Scientist: The target is a tetrapod HECT-type E3 ubiquitin transferase, possibly just one domain: MFTVSQTSRAWFIDRARQAREERLVQKERERAAIGIQAHVRSFLCRSRLQREIRREIDEFFKVDGSGSSKRSALCVFKIARKLLFLFRIKEDNERFEKLCCCILSSMDAENDPKVWYVSLALSKDLTLLWIKQIKDILRYCCELLGQLKVKNNKTKYTLCIWVPVVYIFRVLMIPS

The starting minibinder is: MSRKRKKKIAKMLFDIFKEAYEAEFKVMRKLLKKLSKSGSKSSSEDVEIIREFERAITEAFKELEELMEELL

Modelled complex:
């Protein structure tokens, strides 16, 4: 009588433990799956955003030949900031060359502070951001030089991006 | 912009350009060495473009050095 009662109680306790352990394992699998799903969704969202931003950059440069030559320096600065943030050397080298060409072309508009890329460096609010942007542009110019794409007509613009640096340096030397 | 702020910004730009110049110069030397081993017509054209860039950026750096000496 007592042996049967103890056996029955042990059997129920063991079954309850097994059920709890099975529930814990299932919760761990569900938590891991939720974590994997979250990482995949985040990756897909970032990838879609990057494609949309690259499309925006491509549309910006597409207008170059169509009519309006008045690209604001601020718009160029914002496009450059986006490109440099997501920059992939194998994917974006032509976009970067177009950016450098656009910046150098603006240097002809010295009398128009809305168009002249250097005017942003003279802005009290944007000076340090402009300096950081030039640093990043020069760094990527060095990376592109290492890939030896020197035959491309547009590669000359990436080689000459030092011009804005010299101009702002000369402006800073002017006594006020 | 104050004179002190102008000097600070000029020093930041000089340091940035100097670092970029030194890095690009090293890359250019490596490329020239690699291309001279090739000996092809295509390599000769690339060598000339790289040497032209080397001259241009060296001249720009010399100008910045002279401006910094005047600032200091």
């Amino acid at each position: 009588m007592f042996t049967v009662s103890q056996t029955s109680r042990a059997w129920f306790i063991d079954r309850a433990r097994q059920a709890r352990e099975e529930r814990l394992v299932q919760k761990e699998r569900e938590r891991a799956a939720i974590g994997i799903q979250a990482h995949v969704r985040s990756f897909l969202c970032r990838s879609r955003l990057q494609r949309e931003i690259r499309r925006e950059i491509d549309e910006f440069f597409k207008v170059d030949g169509s009519g309006s030559s008045k690209r604001s320096a601020l718009c160029v600065f914002k496009i450059a900031r986006k490109l440099l943030f997501l920059f992939r050397i194998k994917e974006d080298n032509e976009r970067f060359e177009k950016l450098c060409c656009c910046i150098l072309s603006s240097m002809d508009a010295e009398n128009d502070p809305k168009v002249w890329y250097v005017s942003l460096a003279l802005s009290k609010d944007l000076t340090l951001l402009w300096i950081k942007q030039i640093k990043d542009i020069l760094r990527y110019c060095c990376e592109l030089l290492g890939q030896l794409k020197v035959k491309n007509n547009k590669t000359k613009y990436t080689l000459c991006i030092w011009v804005p640096v010299v101009y702002i340096f000369r402006v800073l030397m002017i006594p006020s | 912009m104050s004179r002190k702020r102008k000097k600070k910004i000029a020093k930041m730009l000089f340091d940035i350009f100097k670092e970029a110049y030194e890095a690009e110069f090293k890359v250019m030397r490596k490329l020239l060495k690699k291309l001279s081993k090739s000996g092809s017509k295509s390599s000769s054209e690339d060598v000339e473009i790289i040497r032209e860039f080397e001259r241009a950026i060296t001249e720009a750096f010399k100008e910045l050095e002279e401006l910094m000496e005047e600032l200091l």

Where do they meet?

Colleague: The binder's two helices cover a mostly helical, hydrophobic target surface that includes Leu145, Trp162 and Phe169, along with charged Lys135 and Arg170. All structures and outcomes here are computed rather than measured, so real binding may differ.

Scientist: The first trial makes A10M, E24H, L64I and L67M. Binder Ala10, Leu64 and Leu67 meet target Phe169, while Glu24 rests on target Cys142. What happens?

Colleague: The set is predicted to be beneficial and becomes the template, the best design so far, on which trials build. Both methionines keep Phe169 and reach target Met173, His24 hydrogen-bonds to the Cys142 backbone, and Ile64 keeps leucine's partners. Broader hydrophobic coverage may help, though no replacement is isolated.

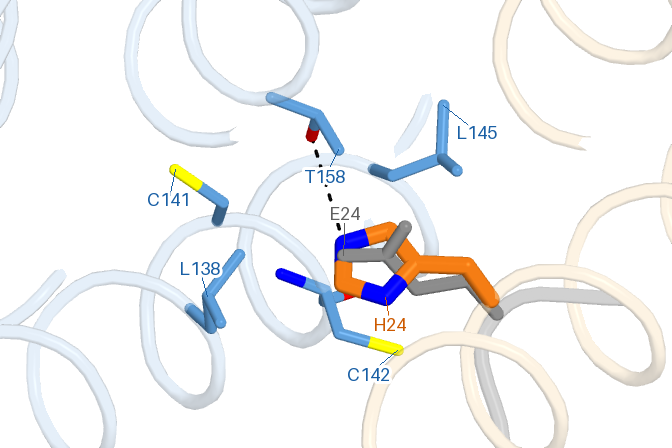
E24H near target Cys142 and Leu145, with the old side chain gray, the new one orange and target residues blue. Here and below, any dashes link polar atoms that lie close in one sampled model; a bond that most other predictions lack is treated as absent in the text.

Scientist: What about I16M, V27D, M28F and L31S? Binder Ile16 touches target Lys135; Val27, Leu31 and, marginally, Met28 meet target Leu145.

Colleague: That is a large predicted loss, so the template stays. The binder cannot be placed reliably. Aspartate and serine probably suit the leucine patch poorly.

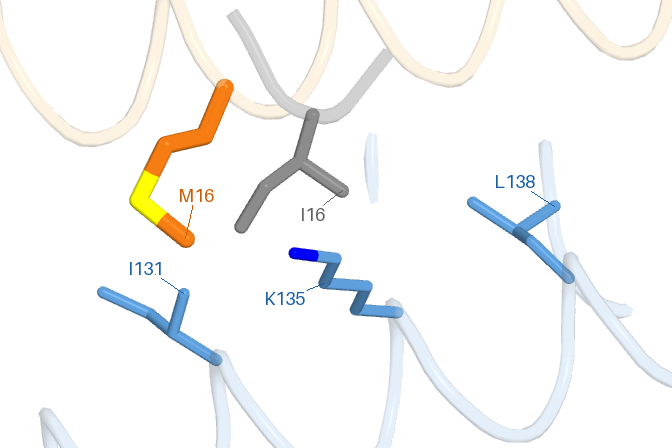
I16M, overlaid on the earlier pose, beside target Ile131, Lys135 and Leu138.

Scientist: And Y21I with I57V? The old residues, one on each binder helix, both touch target Trp162.

Colleague: The pair is inferior by the score and is dropped. Both new residues still reach Trp162, but being smaller, they may cover its ring less fully.

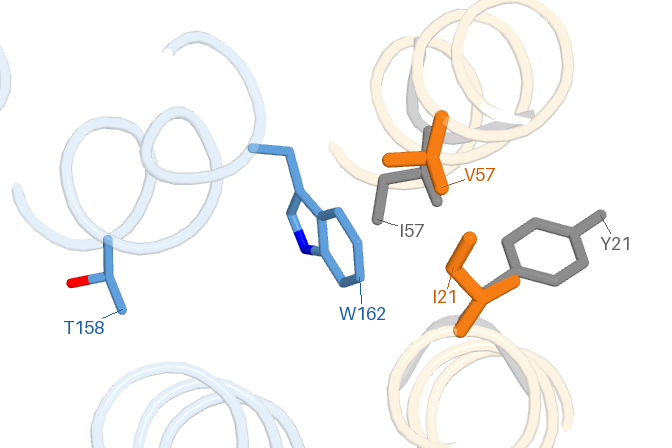
Y21I and I57V with target Thr158 and Trp162.

Scientist: How do M12F, F14L, I16K and L31I fare? These first-helix positions contact target Leu128, Phe169, Lys135 and Leu145, respectively.

Colleague: They are computed to be strongly unfavorable. No dependable arrangement emerges, so repulsion between binder Lys16 and target Lys135 is only a guess.

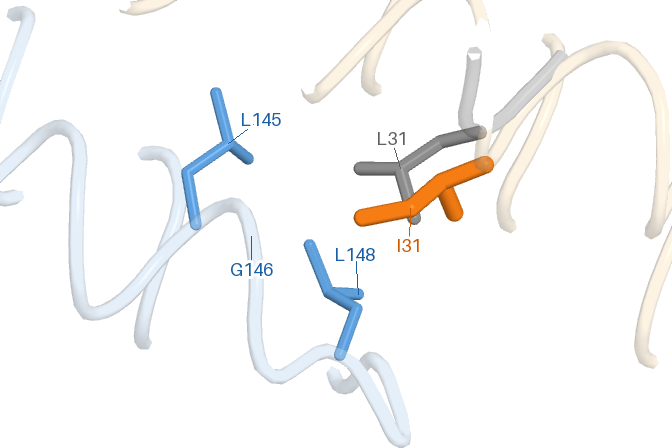
L31I, overlaid on the earlier pose, near target Leu145, Gly146 and Leu148.

Scientist: Take R5Y, I16L, D46L and F53L. Binder Arg5 grazes target Lys124 and Thr127; the others meet target Lys135, Val150 and Leu159, in that order.

Colleague: The variant is far inferior by the score. Its placement is uncertain, leaving no contacts to explain why.

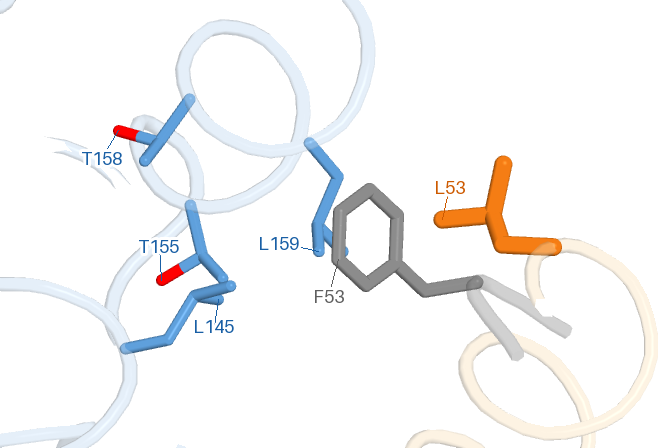
F53L among target Leu145, Thr155, Thr158 and Leu159.

Scientist: What of L13H, A20V, L31E and E63D? Binder Leu13 lies against target Ile131, Ile168 and Phe169, Ala20 against target Leu138, and Leu31 against target Leu145 and Leu148. Binder Glu63 forms a salt bridge with target Arg170.

Colleague: These are predicted to be highly deleterious. The binder sits differently: His13 hydrogen-bonds to target Tyr167, Val20 adds target Lys135 and Arg139, and Glu31 and Asp63 lack steady partners. Putting polar groups on hydrophobic patches plausibly drives the rearrangement.

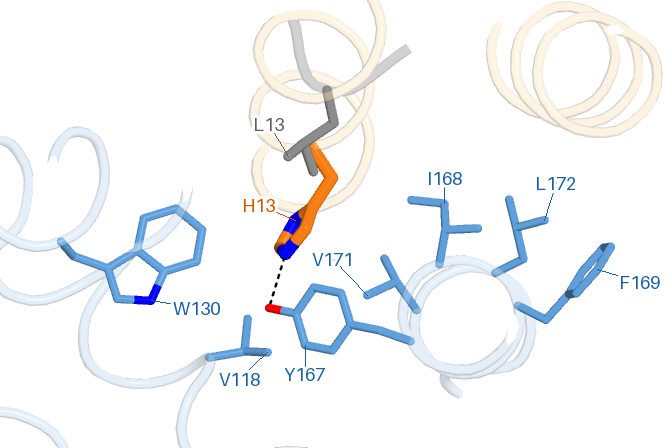
L13H with target Trp130, Tyr167, Ile168 and Val171.

Scientist: Next come D46Q, I49L, E63D and M68F, on the second helix. The old residues engage target Val150, Asn152 with Thr155, Arg170, and Phe169, respectively.

Colleague: The predicted loss is large, with no trustworthy pose. The shorter aspartate might fail to reach Arg170, but the other replacements could matter as much.

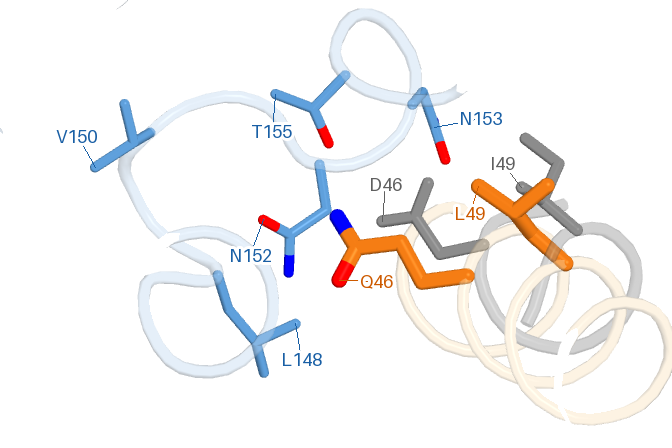
I49L and D46Q near target Val150, Asn152 and Thr155.

Scientist: And M10V with H24D? Binder Met10 spans target Phe169, Leu172 and Met173, and His24 has its hydrogen bond to target Cys142.

Colleague: Together they are computed to be very unfavorable, so the first trial's design remains the template. Val10 keeps only Leu172, and Asp24 touches Cys142 without the bond. The binder shifts, parting its Ala20 from target Leu138. Both side chains may be too short to hold the earlier position.

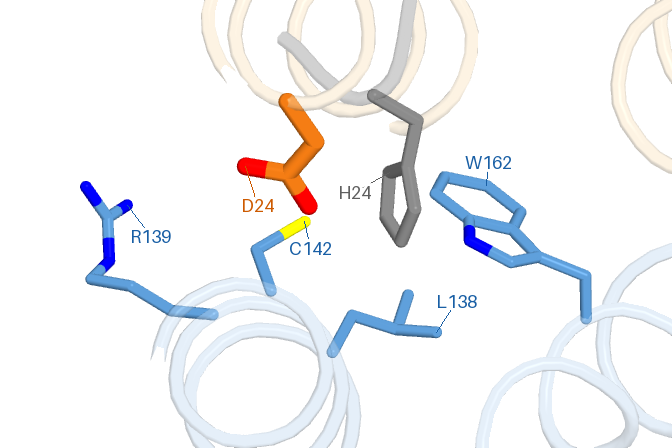
H24D, with the old binder overlaid on the new pose, near target Leu138, Arg139, Cys142 and Trp162.

Scientist: What do I16V and E70M give? Binder Ile16 leans on target Lys135, and Glu70 only brushes target Met173.

Colleague: A predicted gain, and both enter the template. Val16 retains Lys135, while Met70 settles against Met173. Elsewhere, binder Glu19 forms a salt bridge with Lys135, and Met12 reaches target Ile131. Methionine likely suits its nonpolar neighbor better than glutamate does, though valine may contribute.

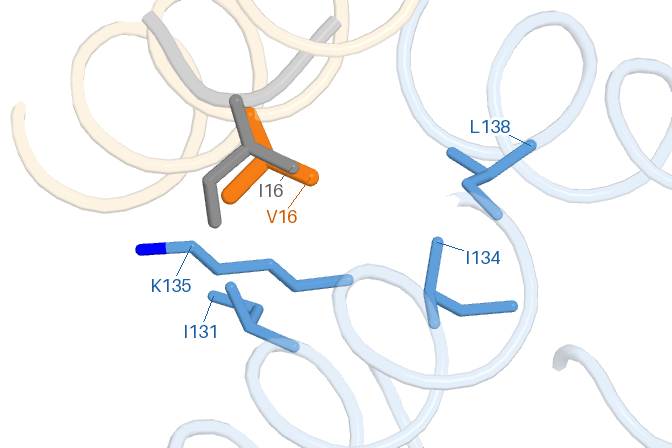
I16V beside target Ile131, Ile134, Lys135 and Leu138.

Scientist: Consider E19W, A20G, E63Q and M67Q. The glutamates pair with target Lys135 and Arg170. Binder Ala20 touches target Leu138 and Trp162, and Met67 covers target Phe169, Arg170 and Met173.

Colleague: This trial is predicted to be severely deleterious. Trp19 lies along target Lys135 and Arg139, but both salt bridges vanish, Gly20 hardly reaches Trp162, and Gln67 keeps only Met173. Lost charge pairing and thinner packing are likely causes, and glycine may also destabilize the helix.

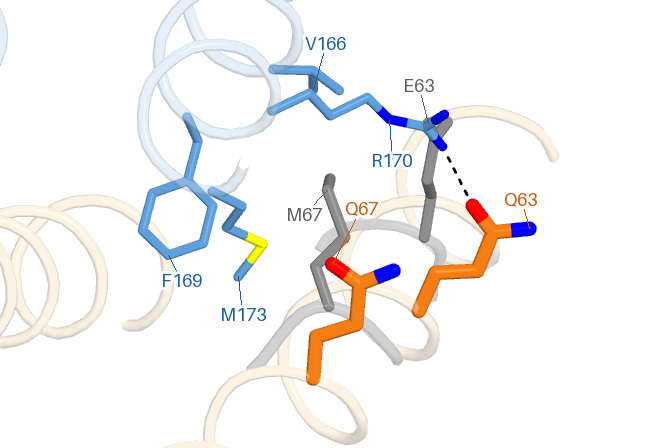
M67Q and E63Q with target Val166, Phe169, Arg170 and Met173.

Scientist: How about R3Q and M12L? Binder Arg3 has no consistent partner, and Met12 meets target Leu128 and Ile131.

Colleague: The pair is predicted to be neutral, leaving the template unchanged. Gln3 skims target Pro175 and Ser176, while Leu12 keeps Ile131 alone. These differences may be minor or may cancel.

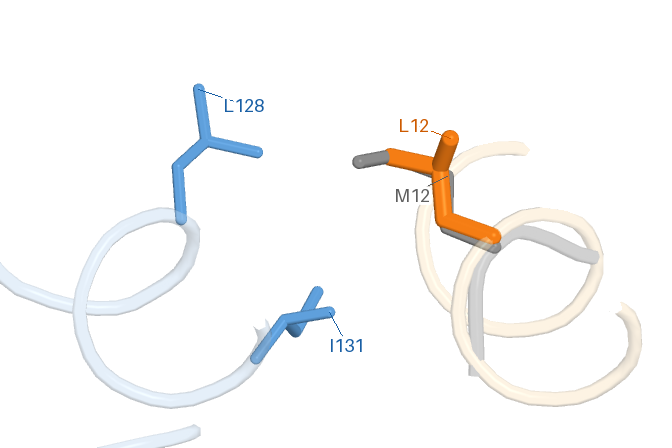
M12L beside target Leu128 and Ile131.

Scientist: And R3Q with F17V, Y21F and F53M? Binder Arg3 is still unpartnered, Phe17 touches target Trp162 and Val165, Tyr21 shares Trp162, and Phe53 meets target Thr155 and Leu159.

Colleague: This variant is superior by the score and becomes the template. Val17 adds target Phe169, and Met53 trades Thr155 for target Lys156. Phe21 only grazes Trp162, as Gln3 does the target's tail. Binder Ile57 gains target Leu159, although the Glu19 salt bridge goes. Trimming two bulky rings may let the helices seat better, but the credit belongs to the set.

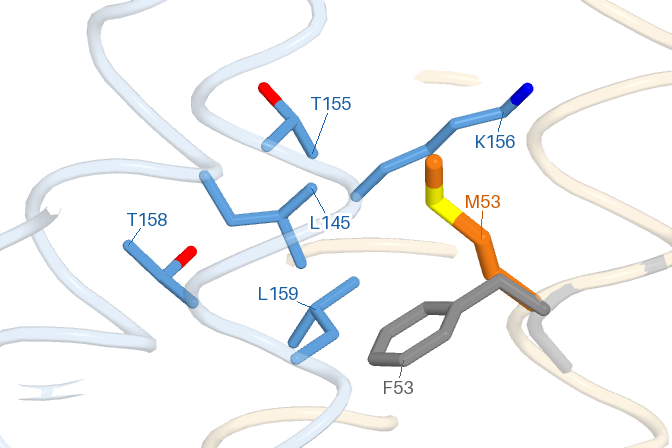
F53M among target Thr155, Lys156 and Leu159.

Scientist: What follows from E19V and I64V? Binder Glu19 now just brushes target Lys135, while Ile64 rests on target Val166 and Phe169.

Colleague: A large predicted loss, without a reliable placement. Valine favors helices less than glutamate does, and shortening Ile64 may loosen the packing.

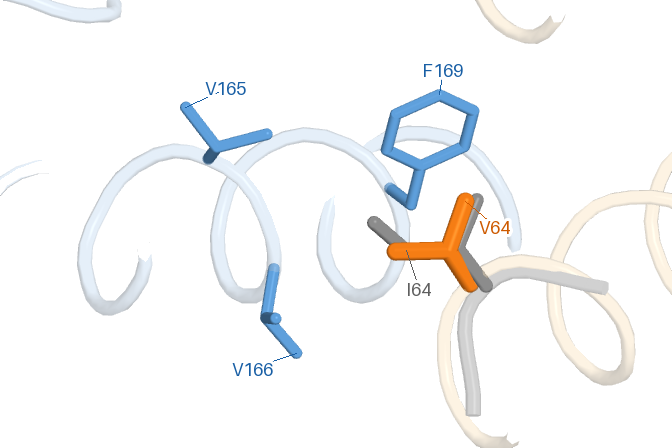
I64V, overlaid on the earlier pose, near target Val165, Val166 and Phe169.

Scientist: Then M1A, E19Q, H24Y and I50S? Binder Met1 touches target Leu122, Glu19 grazes target Lys135, His24 meets target Cys142 and Trp162, and Ile50 meets target Val150.

Colleague: The combination is far inferior by the score, and its pose is unresolved. Tyrosine might crowd its site, while serine gives up hydrophobic surface.

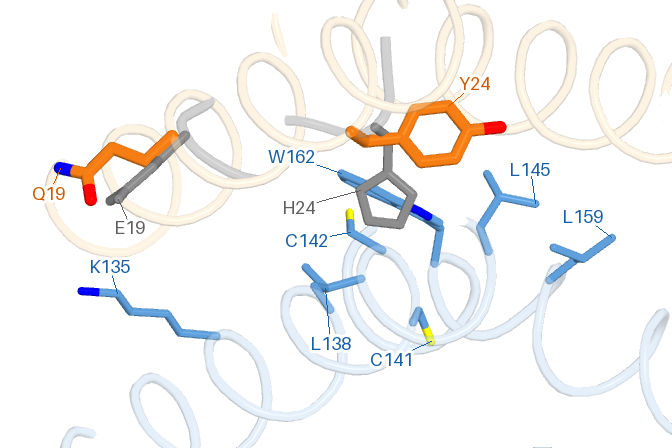
H24Y and E19Q with target Lys135, Cys142 and Trp162.

Scientist: And V16A with E63P? Binder Val16 contacts target Lys135; Glu63 touches target Val166 and pairs with target Arg170.

Colleague: They are computed to be strongly unfavorable. Ala16 keeps Lys135, but Pro63 has no steady partner, and binder Met67 also loses Arg170. Proline removes the charge and probably distorts the helix, though alanine's share is unknown.

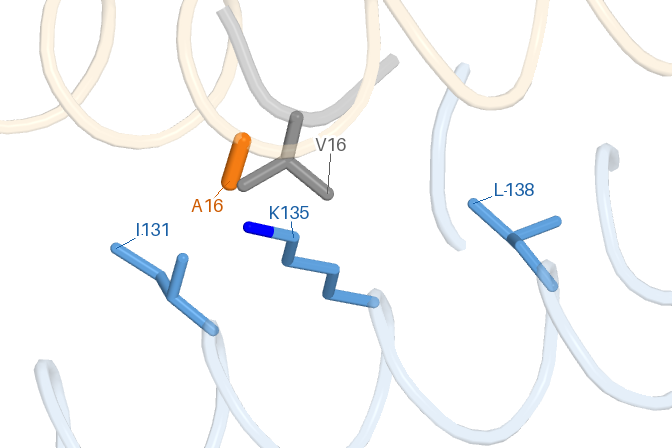
V16A beside target Ile131, Lys135 and Leu138.

Scientist: Which design is best overall?

Colleague: The template carrying R3Q, A10M, I16V, F17V, Y21F, E24H, F53M, L64I, L67M and E70M. It is far superior to the start by the score, with a confidently predicted interface: MSQKRKKKIMKMLFDVVKEAFEAHFKVMRKLLKKLSKSGSKSSSEDVEIIREMERAITEAFKEIEEMMEMLL

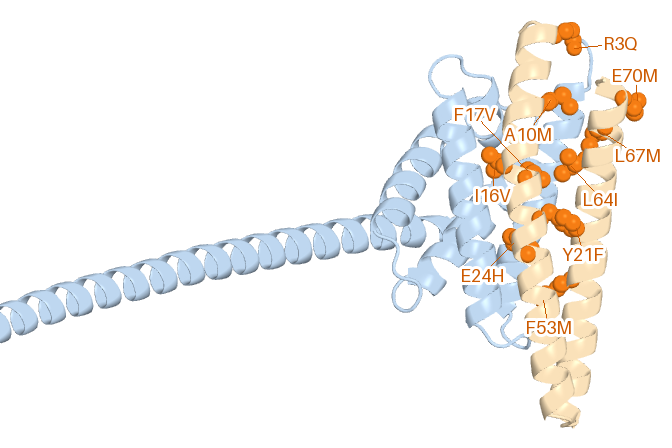
The final complex, with the target pale blue, the binder pale orange and side chains that differ from the start as orange spheres.

Scientist: So what does this target want?

Colleague: The predictions favor broad hydrophobic coverage from both helices. Around target Phe169 and Met173, that means methionines at binder positions 10, 67 and 70, supported by Leu13, Phe14 and Ile64. Near target Trp162 and Leu159, they favor nonpolar binder Val17, Ala20, Met53 and Ile57. Binder Val27 and Leu31 cover target Leu145, Val16 meets target Lys135, His24 fits beside target Cys142, and Glu63 supplies the charge and reach for target Arg170.

They disfavor polar residues at binder positions 13, 27 and 31, glycine or proline within the contacting helices, and giving up His24 or Glu63. Because the replacements come in groups, each single-position preference remains an inference.